# Side-chain changes in a nanobody against BolA

Target, the bacterial cell division protein BolA: MQVENVKALIDQAIAGCDVEVTIDGSHVHLIVVSKAFEGLNAVKRQQLVYGALNDVIASGEIHAVHMKTYTPAERPSQA

Starting binder, a 121-residue nanobody (VHH): QVQLVESGGGSVQAGGSLRLSCAASGYTSNINLMAWFRQAPGKGDERVAVINLFNGITNYADSVKGRFTISQDNAKNTVYLQMNSLKPEDTALYYCASISVLPSGEFEHNWGQGTQVTVSS

The predicted pose of the binder on its target:
């Protein structure tokens, strides 16, 4: 499983997102920023991200996903 | 531990239909996804259909789109695979999987033993 593949899955499923992917073995770490998260609580955002990855989760290619999800307004500023 | 039991397999002529069932029991509260896979003789496993039990989002292999439908009934943790317009190429051992999400964010997979589907021309 490669960073580019995970990023492509997220980009395809969640329109207009900025995604940062880090892979540690079979664990995937995501930072996802998208307007699609507006009005969604943390669980609903998580399921939207899982929706992009359902196939690779089901196949066992990914053993864990750790995510931070933001709307553009919530995006942490850089110091 | 989750136990998965498939049923509904059998023999049918090409163009026919079958409906498979997969019942999950045991520790089922954390199941997030259920899926159908198939294995034809001499071939690797093919992921046929996936359903997210919380939001109902489904995914299908291109080879079955428009012909197969994954669904869940009113009883959570039971899923079906409706297989229409069956072809000899659909002959395989069909088995289901459940995917639980642990508090750590890790996934736990469980597999059924499978049910045989044979499509004759």
């Amino acid at each position: 499983m490669q960073v580019e593949n995970v990023k492509a899955l997220i980009d395809q499923a969640i329109a207009g997102c900025d995604v940062e992917v880090t892979i540690d073995g079979s664990h995937v770490h995501l930072i996802v920023v998208s307007k699609a998260f507006e009005g969604l609580n943390a669980v609903k955002r998580q399921q939207l991200v899982y929706g992009a990855l359902n196939d690779v989760i089901a196949s066992g290619e990914i053993h864990a996903v750790h995510m931070k999800t933001y709307t553009p307004a919530e995006r942490p500023s850089q110091a | 531990q989750v136990q998965l039991v498939e049923s509904g397999g059998g023999s049918v002529q090409a163009g026919g239909s079958l409906r498979l069932s997969c019942a999950a029991s045991g520790y089922t509260s954390n199941i997030n996804l259920m899926a159908w896979f198939r294995q034809a003789p001499g071939k690797g496993d093919e992921r046929v259909a996936v359903i997210n039990l919380f939001n109902g989002i489904t995914n299908y292999a291109d080879s079955v789109k428009g012909r197969f439908t994954i669904s869940q009934d009113n009883a959570k943790n039971t899923v079906y695979l409706q297989m229409n317009s069956l072809k000899p190429e659909d002959t395989a051992l069909y088995y289901c999987a459940s995917i639980s999400v642990l508090p750590s964010g890790e996934f736990e997979h469980n597999w059924g033993q499978g049910t045989q589907v044979t499509v004759s021309s």

The site on BolA combines a helical face, including Gln47, Tyr50, Asn54, Asp55, Ile57 and Ala58, with a loop at Ile62 and His63 and strand residues His27 and Ala64 to His66. The nanobody's CDR1 and CDR2 meet the helical face, its framework Arg47 forms a salt bridge with target Asp55, and CDR3 reaches across to the strands. Numbering is sequential along each chain, without an antibody scheme.

All structures and outcomes here are computed, and none has been confirmed by experiment. Each candidate is made from and compared with the parent, the best design so far. Changes always refer to binder residues.

## Ser104 to Asn

Ser104 in CDR3 only grazes target His66. What does a longer polar side chain do?

Prediction: Affinity is essentially unchanged, and the parent stays. Residue 104 gains a hydrogen bond to His66 through its backbone, which apparently adds little.

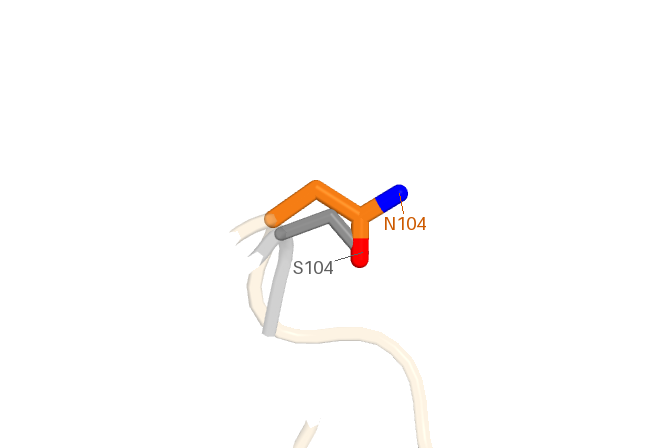
Ser104 to Asn, with the old side chain gray and the new one orange; target residues, blue in these close-ups, are too distant to appear here. Each close-up shows one of several predicted models, with close polar atoms joined by dashes; the description keeps to bonds found in a majority of the models.

## Ile99 to Thr

Ile99 in CDR3 rests against target Ala58. Can smaller, more polar threonine take its place?

Prediction: The candidate underperforms in silico and is dropped. It has no reliable modelled pose, so the cause is uncertain, though losing nonpolar surface beside Ala58 is plausible.

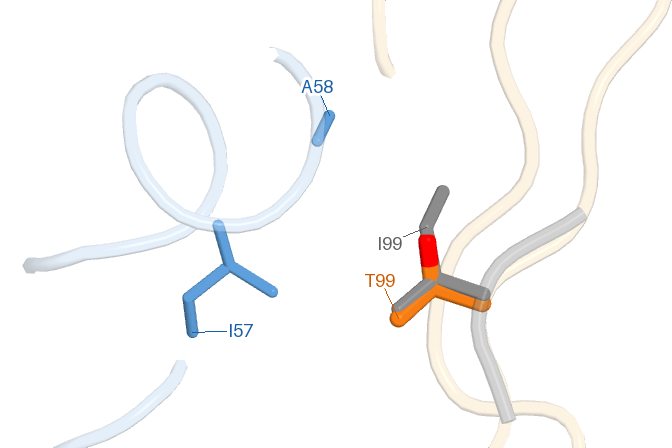
Ile99 to Thr, with target Ile57 and Ala58.

## Asn59 to Leu and Ile99 to Leu

Asn59 in CDR2 hydrogen-bonds to target Asn54 and contacts Asp55, while Ile99 meets Ala58. How does leucine fare at both positions?

Prediction: This is a poorer predicted binder, and the parent stays. Its placement is uncertain. Leucine cannot make the amide's hydrogen bond and branches differently from isoleucine, so either change could be responsible.

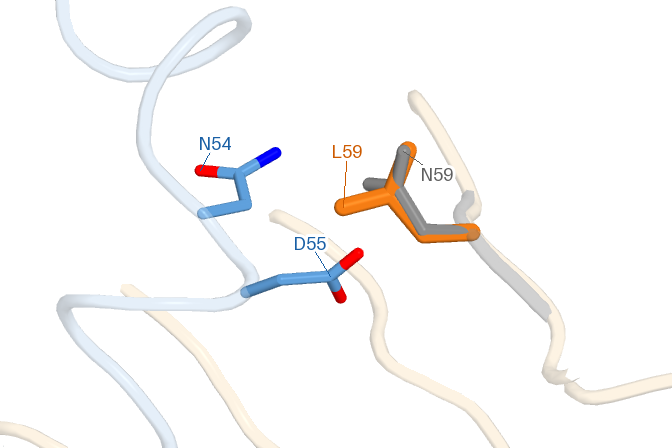
Asn59 to Leu, laid onto the parent's pose, with target Asn54 and Asp55.

## Phe54 to Tyr and Gly105 to Tyr

Phe54 in CDR2 lies against target Gln47, and Gly105 in CDR3 makes a backbone-to-backbone hydrogen bond with target Val65. What happens with tyrosine at both?

Prediction: Predicted affinity increases greatly, and this candidate becomes the parent. The tyrosines keep the same contacts, which leaves the gain unexplained. Neither change can be credited separately.

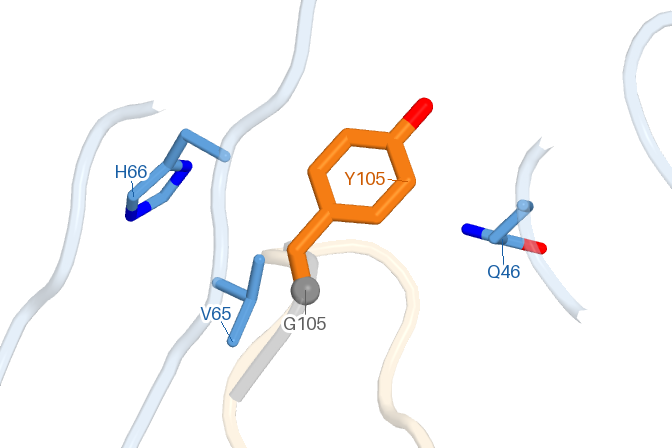
Gly105 to Tyr, with target Gln46, Val65 and His66.

## Asn32 to Val

Asn32 in CDR1 hydrogen-bonds to target Gln47 and touches Tyr50. What if it becomes nonpolar?

Prediction: The candidate is level with the parent in silico and is not kept. Val32 still meets Tyr50, and binder Tyr105 now contacts His66. Binder residues 32 and 52 lose their hydrogen bonds to Gln47, and Val101 leaves Tyr50. Those contacts may be dispensable, or the gain may offset their loss.

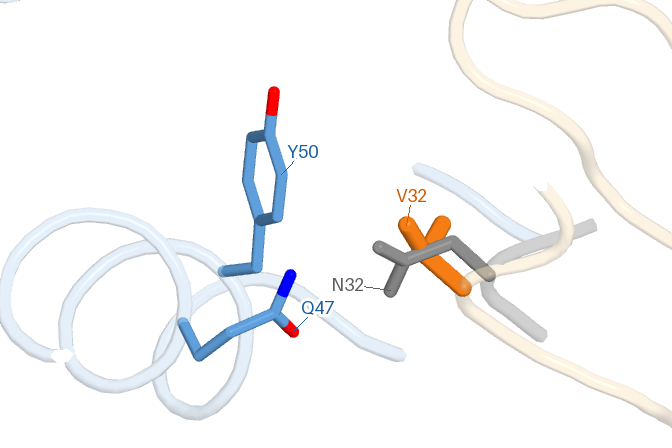
Asn32 to Val, with target Gln47 and Tyr50.

## Val50 to Leu and Asn59 to Trp

In CDR2, Val50 touches target Ala58 and Asn59 sits against target Asp55. What comes of enlarging both?

Prediction: The candidate is expected to be a weaker binder, so the parent stays. Leu50 adds contact with target Asn54 and binder Tyr105 reaches His66, but Trp59 finds no lasting partner. Binder Ile99 and His109 also lose hold of Ala58, suggesting that the combined bulk shifts the fit.

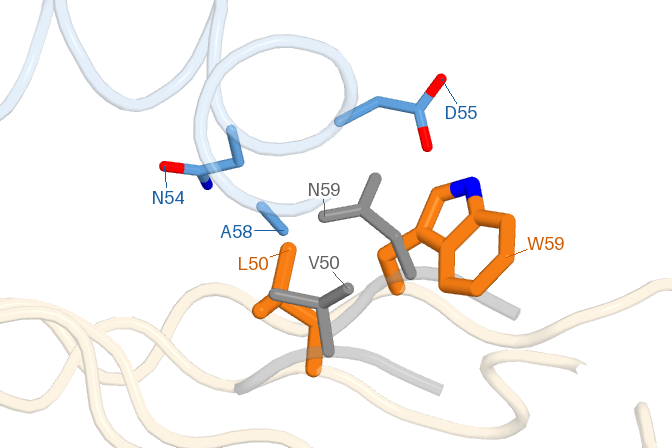
Val50 to Leu and Asn59 to Trp, with target Asn54, Asp55 and Ala58.

## Asn59 to Phe and Glu106 to Arg

Asn59 contacts target Asp55, and Glu106 in CDR3 lies against target His27 and Ala64. How do an aromatic ring and a reversed charge fare together?

Prediction: Predicted affinity decreases sharply, and both changes are dropped. No dependable pose emerges. The ring may fit poorly beside Asp55, or arginine may not suit the histidine-rich patch.

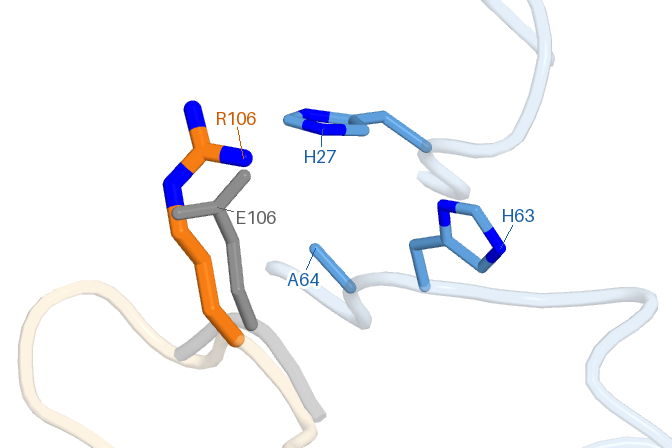
Glu106 to Arg, with target His27, His63 and Ala64.

## Glu106 to Gln

Glutamine keeps the length with which Glu106 reaches target His27 and Ala64, but has no charge. Does that matter?

Prediction: The candidate is a poorer predicted binder and is set aside. Gln106 keeps His27 but loses Ala64, while binder Tyr105 picks up His66. Histidines can carry positive charge, so an acid may suit this patch better.

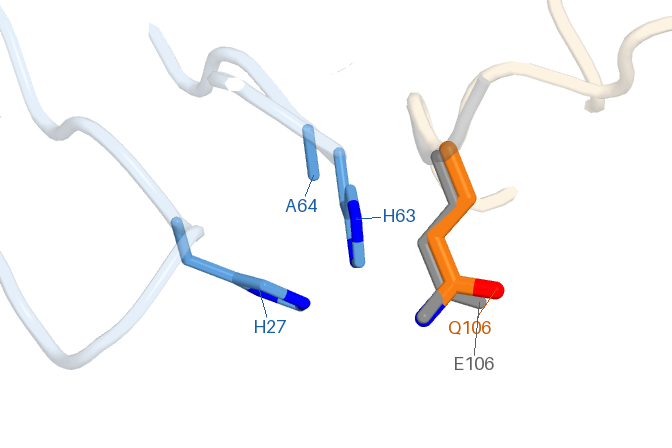
Glu106 to Gln, with target His27, His63 and Ala64.

## Glu106 to Asp

Aspartate keeps the charge of Glu106 beside target His27 and Ala64, on a shorter side chain. What follows?

Prediction: It underperforms in silico by a wide margin, so glutamate stays. Asp106 only brushes His27, His63 and Ala64. Taken with the glutamine result, this suggests that both reach and charge count, and reach the more.

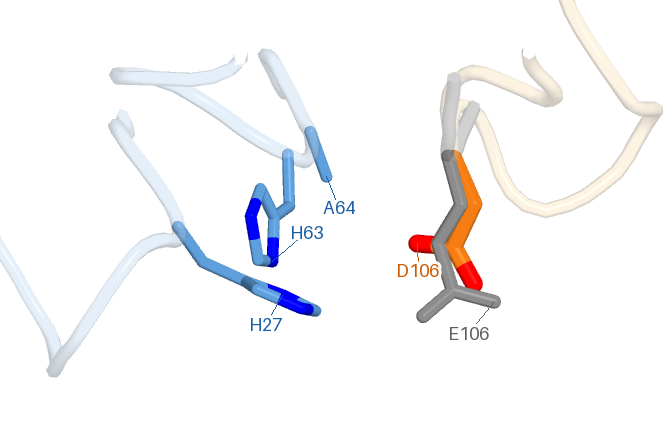
Glu106 to Asp, with target His27, His63 and Ala64.

## Asn59 to Tyr

Asn59 sits against target Asp55. How does a ring with a hydrogen-bonding tip compare?

Prediction: The candidate is expected to be a much weaker binder and is dropped. Tyr59 hydrogen-bonds to the backbone of target Gly51 and touches Asn54, but gives up Asp55. Leucine, tryptophan and phenylalanine here also appear only in poorer candidates, so this position probably prefers a compact polar residue.

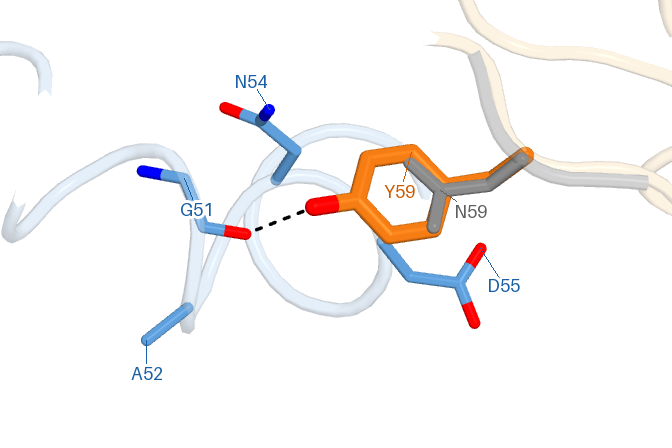
Asn59 to Tyr, with target Gly51, Ala52, Asn54 and Asp55.

## Asn55 to Arg

Asn55 in CDR2 makes only glancing contact with target Gln47. What does a long, positive side chain do?

Prediction: Predicted affinity decreases, and the parent stays. Arg55 lies against Gln47 and Leu48, and binder Asn59 gains a hydrogen bond to target Asn54. These additions do not explain the decline, though a charge beside nonpolar Leu48 may be costly.

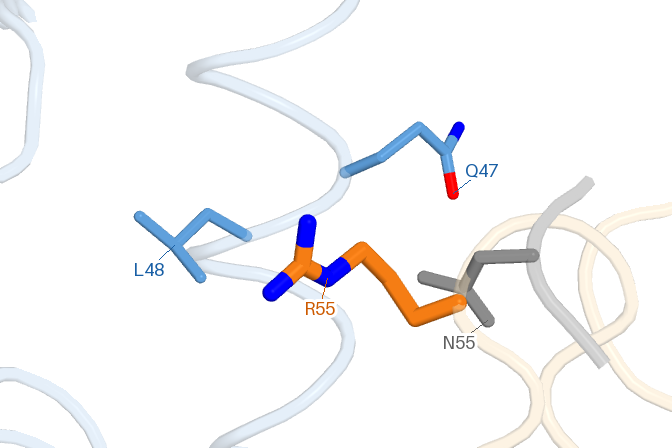
Asn55 to Arg, with target Gln47 and Leu48.

## Leu33 to Tyr, Val50 to Arg and Phe107 to Trp

Leu33 in CDR1 touches target Asn54 and Ile57, and Val50 touches Ala58. Phe107 in CDR3 nestles among target Tyr50, Ile57 and Ile62 to Val65, pairing its backbone with that of His63. What if all three grow?

Prediction: This is a far poorer predicted binder, and nothing is kept. The complex cannot be modelled with confidence. Crowding is a likely cause, but no single change can be blamed.

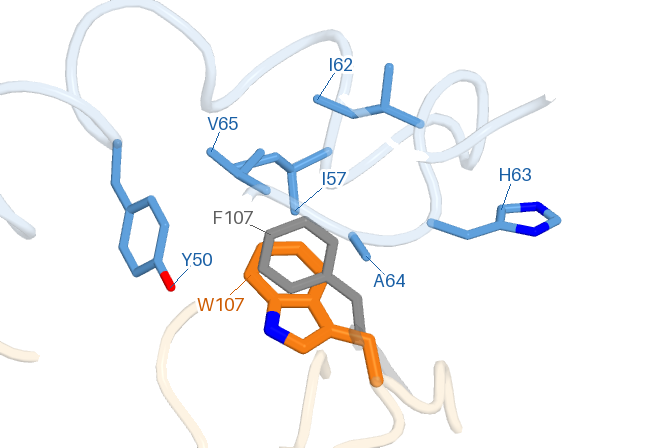
Phe107 to Trp, laid onto the parent's pose, with target Tyr50, Ile57, Ile62, His63, Ala64 and Val65.

## Val101 to Leu

Val101 in CDR3 leans on target Tyr50. What does one more carbon do?

Prediction: The candidate underperforms in silico, so valine stays. Leu101 still meets Tyr50, but binder Phe107 loses contact with target Ile62. The longer side chain may nudge that ring out of its seat.

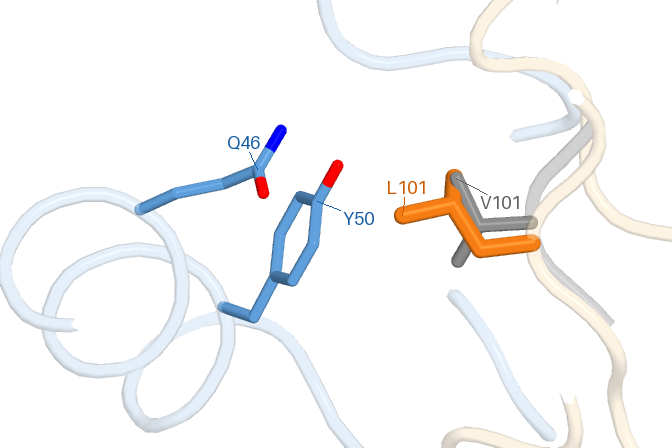
Val101 to Leu, with target Gln46 and Tyr50.

## Asn55 to Val

Asn55 just skims target Gln47. How does a short, branched, nonpolar residue fare?

Prediction: The candidate outperforms the parent in silico and replaces it. Val55 settles against Gln47. Binder Ile57 now contacts target Gly51 and hydrogen-bonds through its backbone to target Asn54, and binder Asn59 bonds to Asn54 too. Valine may seat CDR2 more closely without the bulk and charge of arginine.

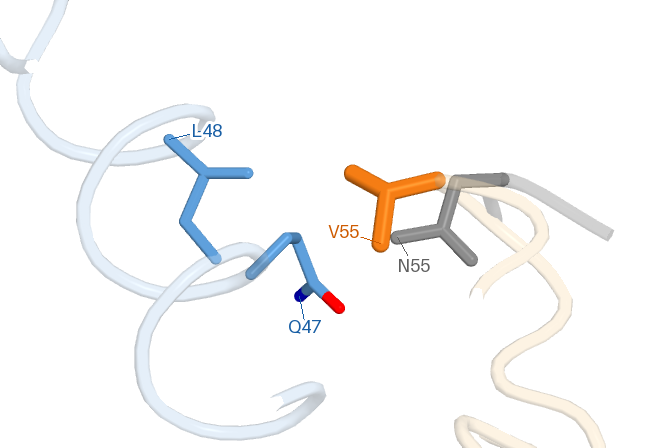
Asn55 to Val, with target Gln47 and Leu48.

## Leu53 to Thr and Ile57 to Asn

In CDR2, Leu53 has no persistent target contact, while Ile57 covers target Gly51 and bonds through its backbone to Asn54. What if both become polar?

Prediction: Predicted affinity decreases, and the parent stays. Thr53 remains out of contact. Asn57 hydrogen-bonds to Asn54 and the Gly51 backbone, while binder Val50 loses its contact with Asn54. Nonpolar cover over Gly51 may be worth more than the polar bonds, though Thr53 could act indirectly.

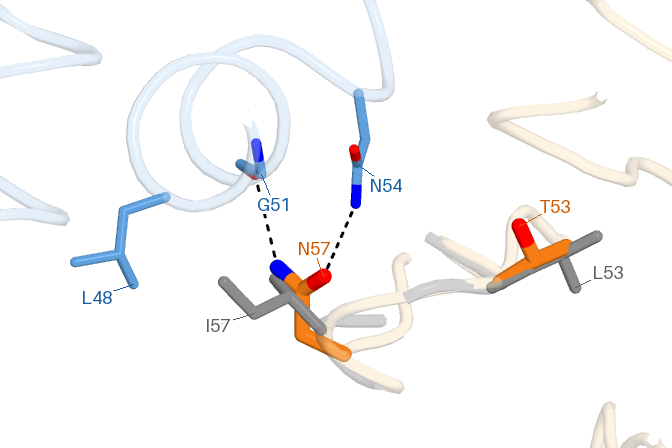
Ile57 to Asn and Leu53 to Thr, with target Leu48, Gly51 and Asn54.

## Asn52 to His, Tyr54 to Val and Phe107 to Leu

In CDR2, Asn52 hydrogen-bonds to target Gln47 and Tyr54 lies against it. Phe107 sits among target Tyr50, Ile57 and Ile62 to Val65. What do these three replacements do?

Prediction: The candidate is expected to bind far more weakly and is discarded. Its pose is unresolved. Removing aromatic surface from two parts of the interface could be costly, but the histidine may also contribute.

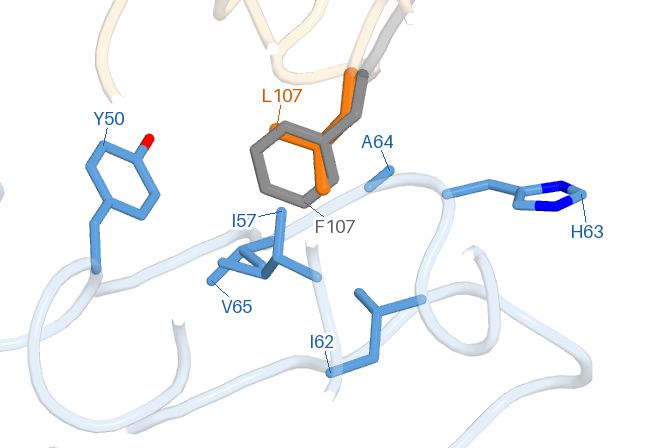
Phe107 to Leu, with target Tyr50, Ile57, Ile62, His63, Ala64 and Val65.

## Thr58 to Ala

Thr58 in CDR2 lightly touches target Asn54. What happens when it is trimmed?

Prediction: Predicted affinity holds about steady, and the parent stays. Ala58 of the binder makes the same faint contact, suggesting that this side chain contributes little.

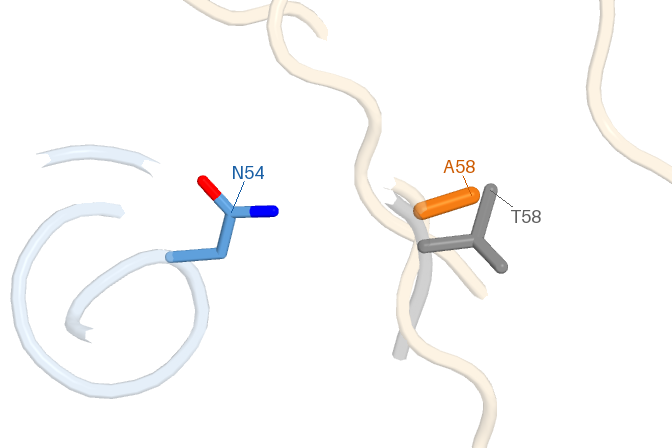
Thr58 to Ala, with target Asn54.

## Leu33 to Glu and Ile99 to Leu

Leu33 meets target Asn54 and Ile57, and Ile99 meets target Ala58. How do an acid and a reshaped nonpolar side chain fare?

Prediction: The candidate underperforms badly in silico and is dropped, with no trustworthy pose to inspect. Burying a charge against target Ile57 is a plausible penalty, although Leu99 also appears in an earlier poorer candidate.

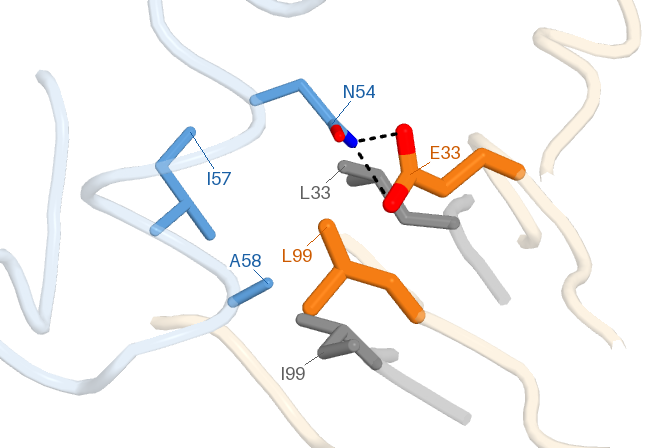
Leu33 to Glu and Ile99 to Leu, with target Asn54, Ile57 and Ala58.

## Asn32 to Val, Ile51 to Met and His109 to Thr

Asn32 bonds to target Gln47 and touches Tyr50. Ile51 in CDR2 has no regular target contact, and His109 in CDR3 hydrogen-bonds to the backbone of target Ile57 and Ala58. What is the combined effect?

Prediction: The candidate is a better predicted binder and becomes the parent. Val32 keeps Tyr50, Met51 brushes target Asn54, and Thr109 is out of steady contact. Binder Asn52 gains a hydrogen bond to the Gln47 backbone, while Val101 leaves Tyr50. Val32 alone was neutral in an earlier parent, and these contacts do not reveal which change helps.

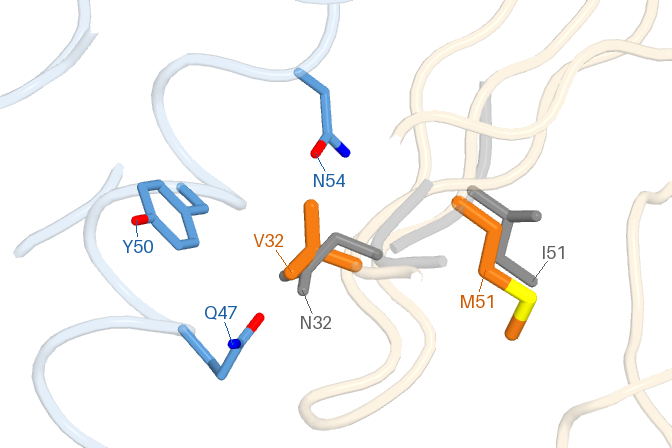
Asn32 to Val and Ile51 to Met, with target Gln47, Tyr50 and Asn54.

## The final design

That last candidate is the best overall: QVQLVESGGGSVQAGGSLRLSCAASGYTSNIVLMAWFRQAPGKGDERVAVMNLYVGITNYADSVKGRFTISQDNAKNTVYLQMNSLKPEDTALYYCASISVLPSYEFETNWGQGTQVTVSS

It carries Asn32 to Val, Ile51 to Met, Phe54 to Tyr, Asn55 to Val, Gly105 to Tyr and His109 to Thr. Its interface is modelled with confidence, and it is expected to be a far stronger binder than the starting nanobody.

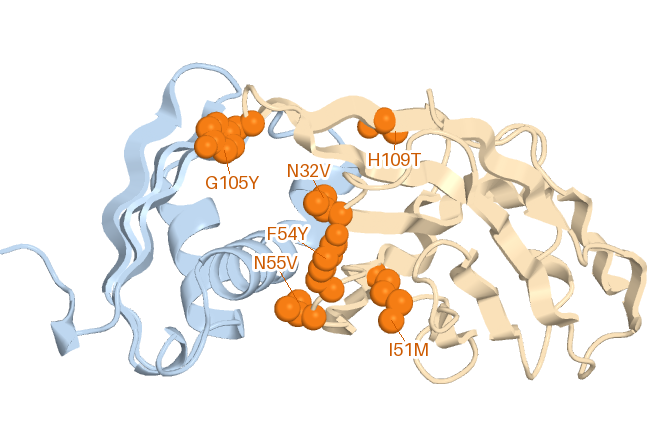
The final complex, with BolA pale blue, the nanobody pale orange and the side chains that differ from the start as orange spheres.

## What BolA wants from a binder

At the strands and loop, the predictions favor a long acidic residue, binder Glu106, against target His27 and Ala64. Next to it, binder Phe107 spans target Tyr50, Ile57 and Ile62 to Val65. Its replacements all fare poorly, though always alongside other changes. Binder Tyr105 lies against target His66, and shares credit for the large predicted gain with Tyr54 against target Gln47.

Along the helical face, they favor modest nonpolar side chains: binder Val55 against target Lys44, Gln47 and Leu48, and binder Ile57 over target Gly51. The best design also has Val32, Leu33 and Val50 covering target Tyr50, Asn54, Ile57 and Ala58. Its polar links come from binder Asn52 to target Gln47, compact Asn59 to target Asn54, and Arg47 to target Asp55, a salt bridge no candidate tests.

The predictions argue against a large ring at binder position 59, arginine at 55, threonine at 99, leucine at 101, and a shorter or uncharged residue at 106. They favor close fit over simply adding hydrogen bonds, since several candidates gain a bond with no rise in predicted affinity.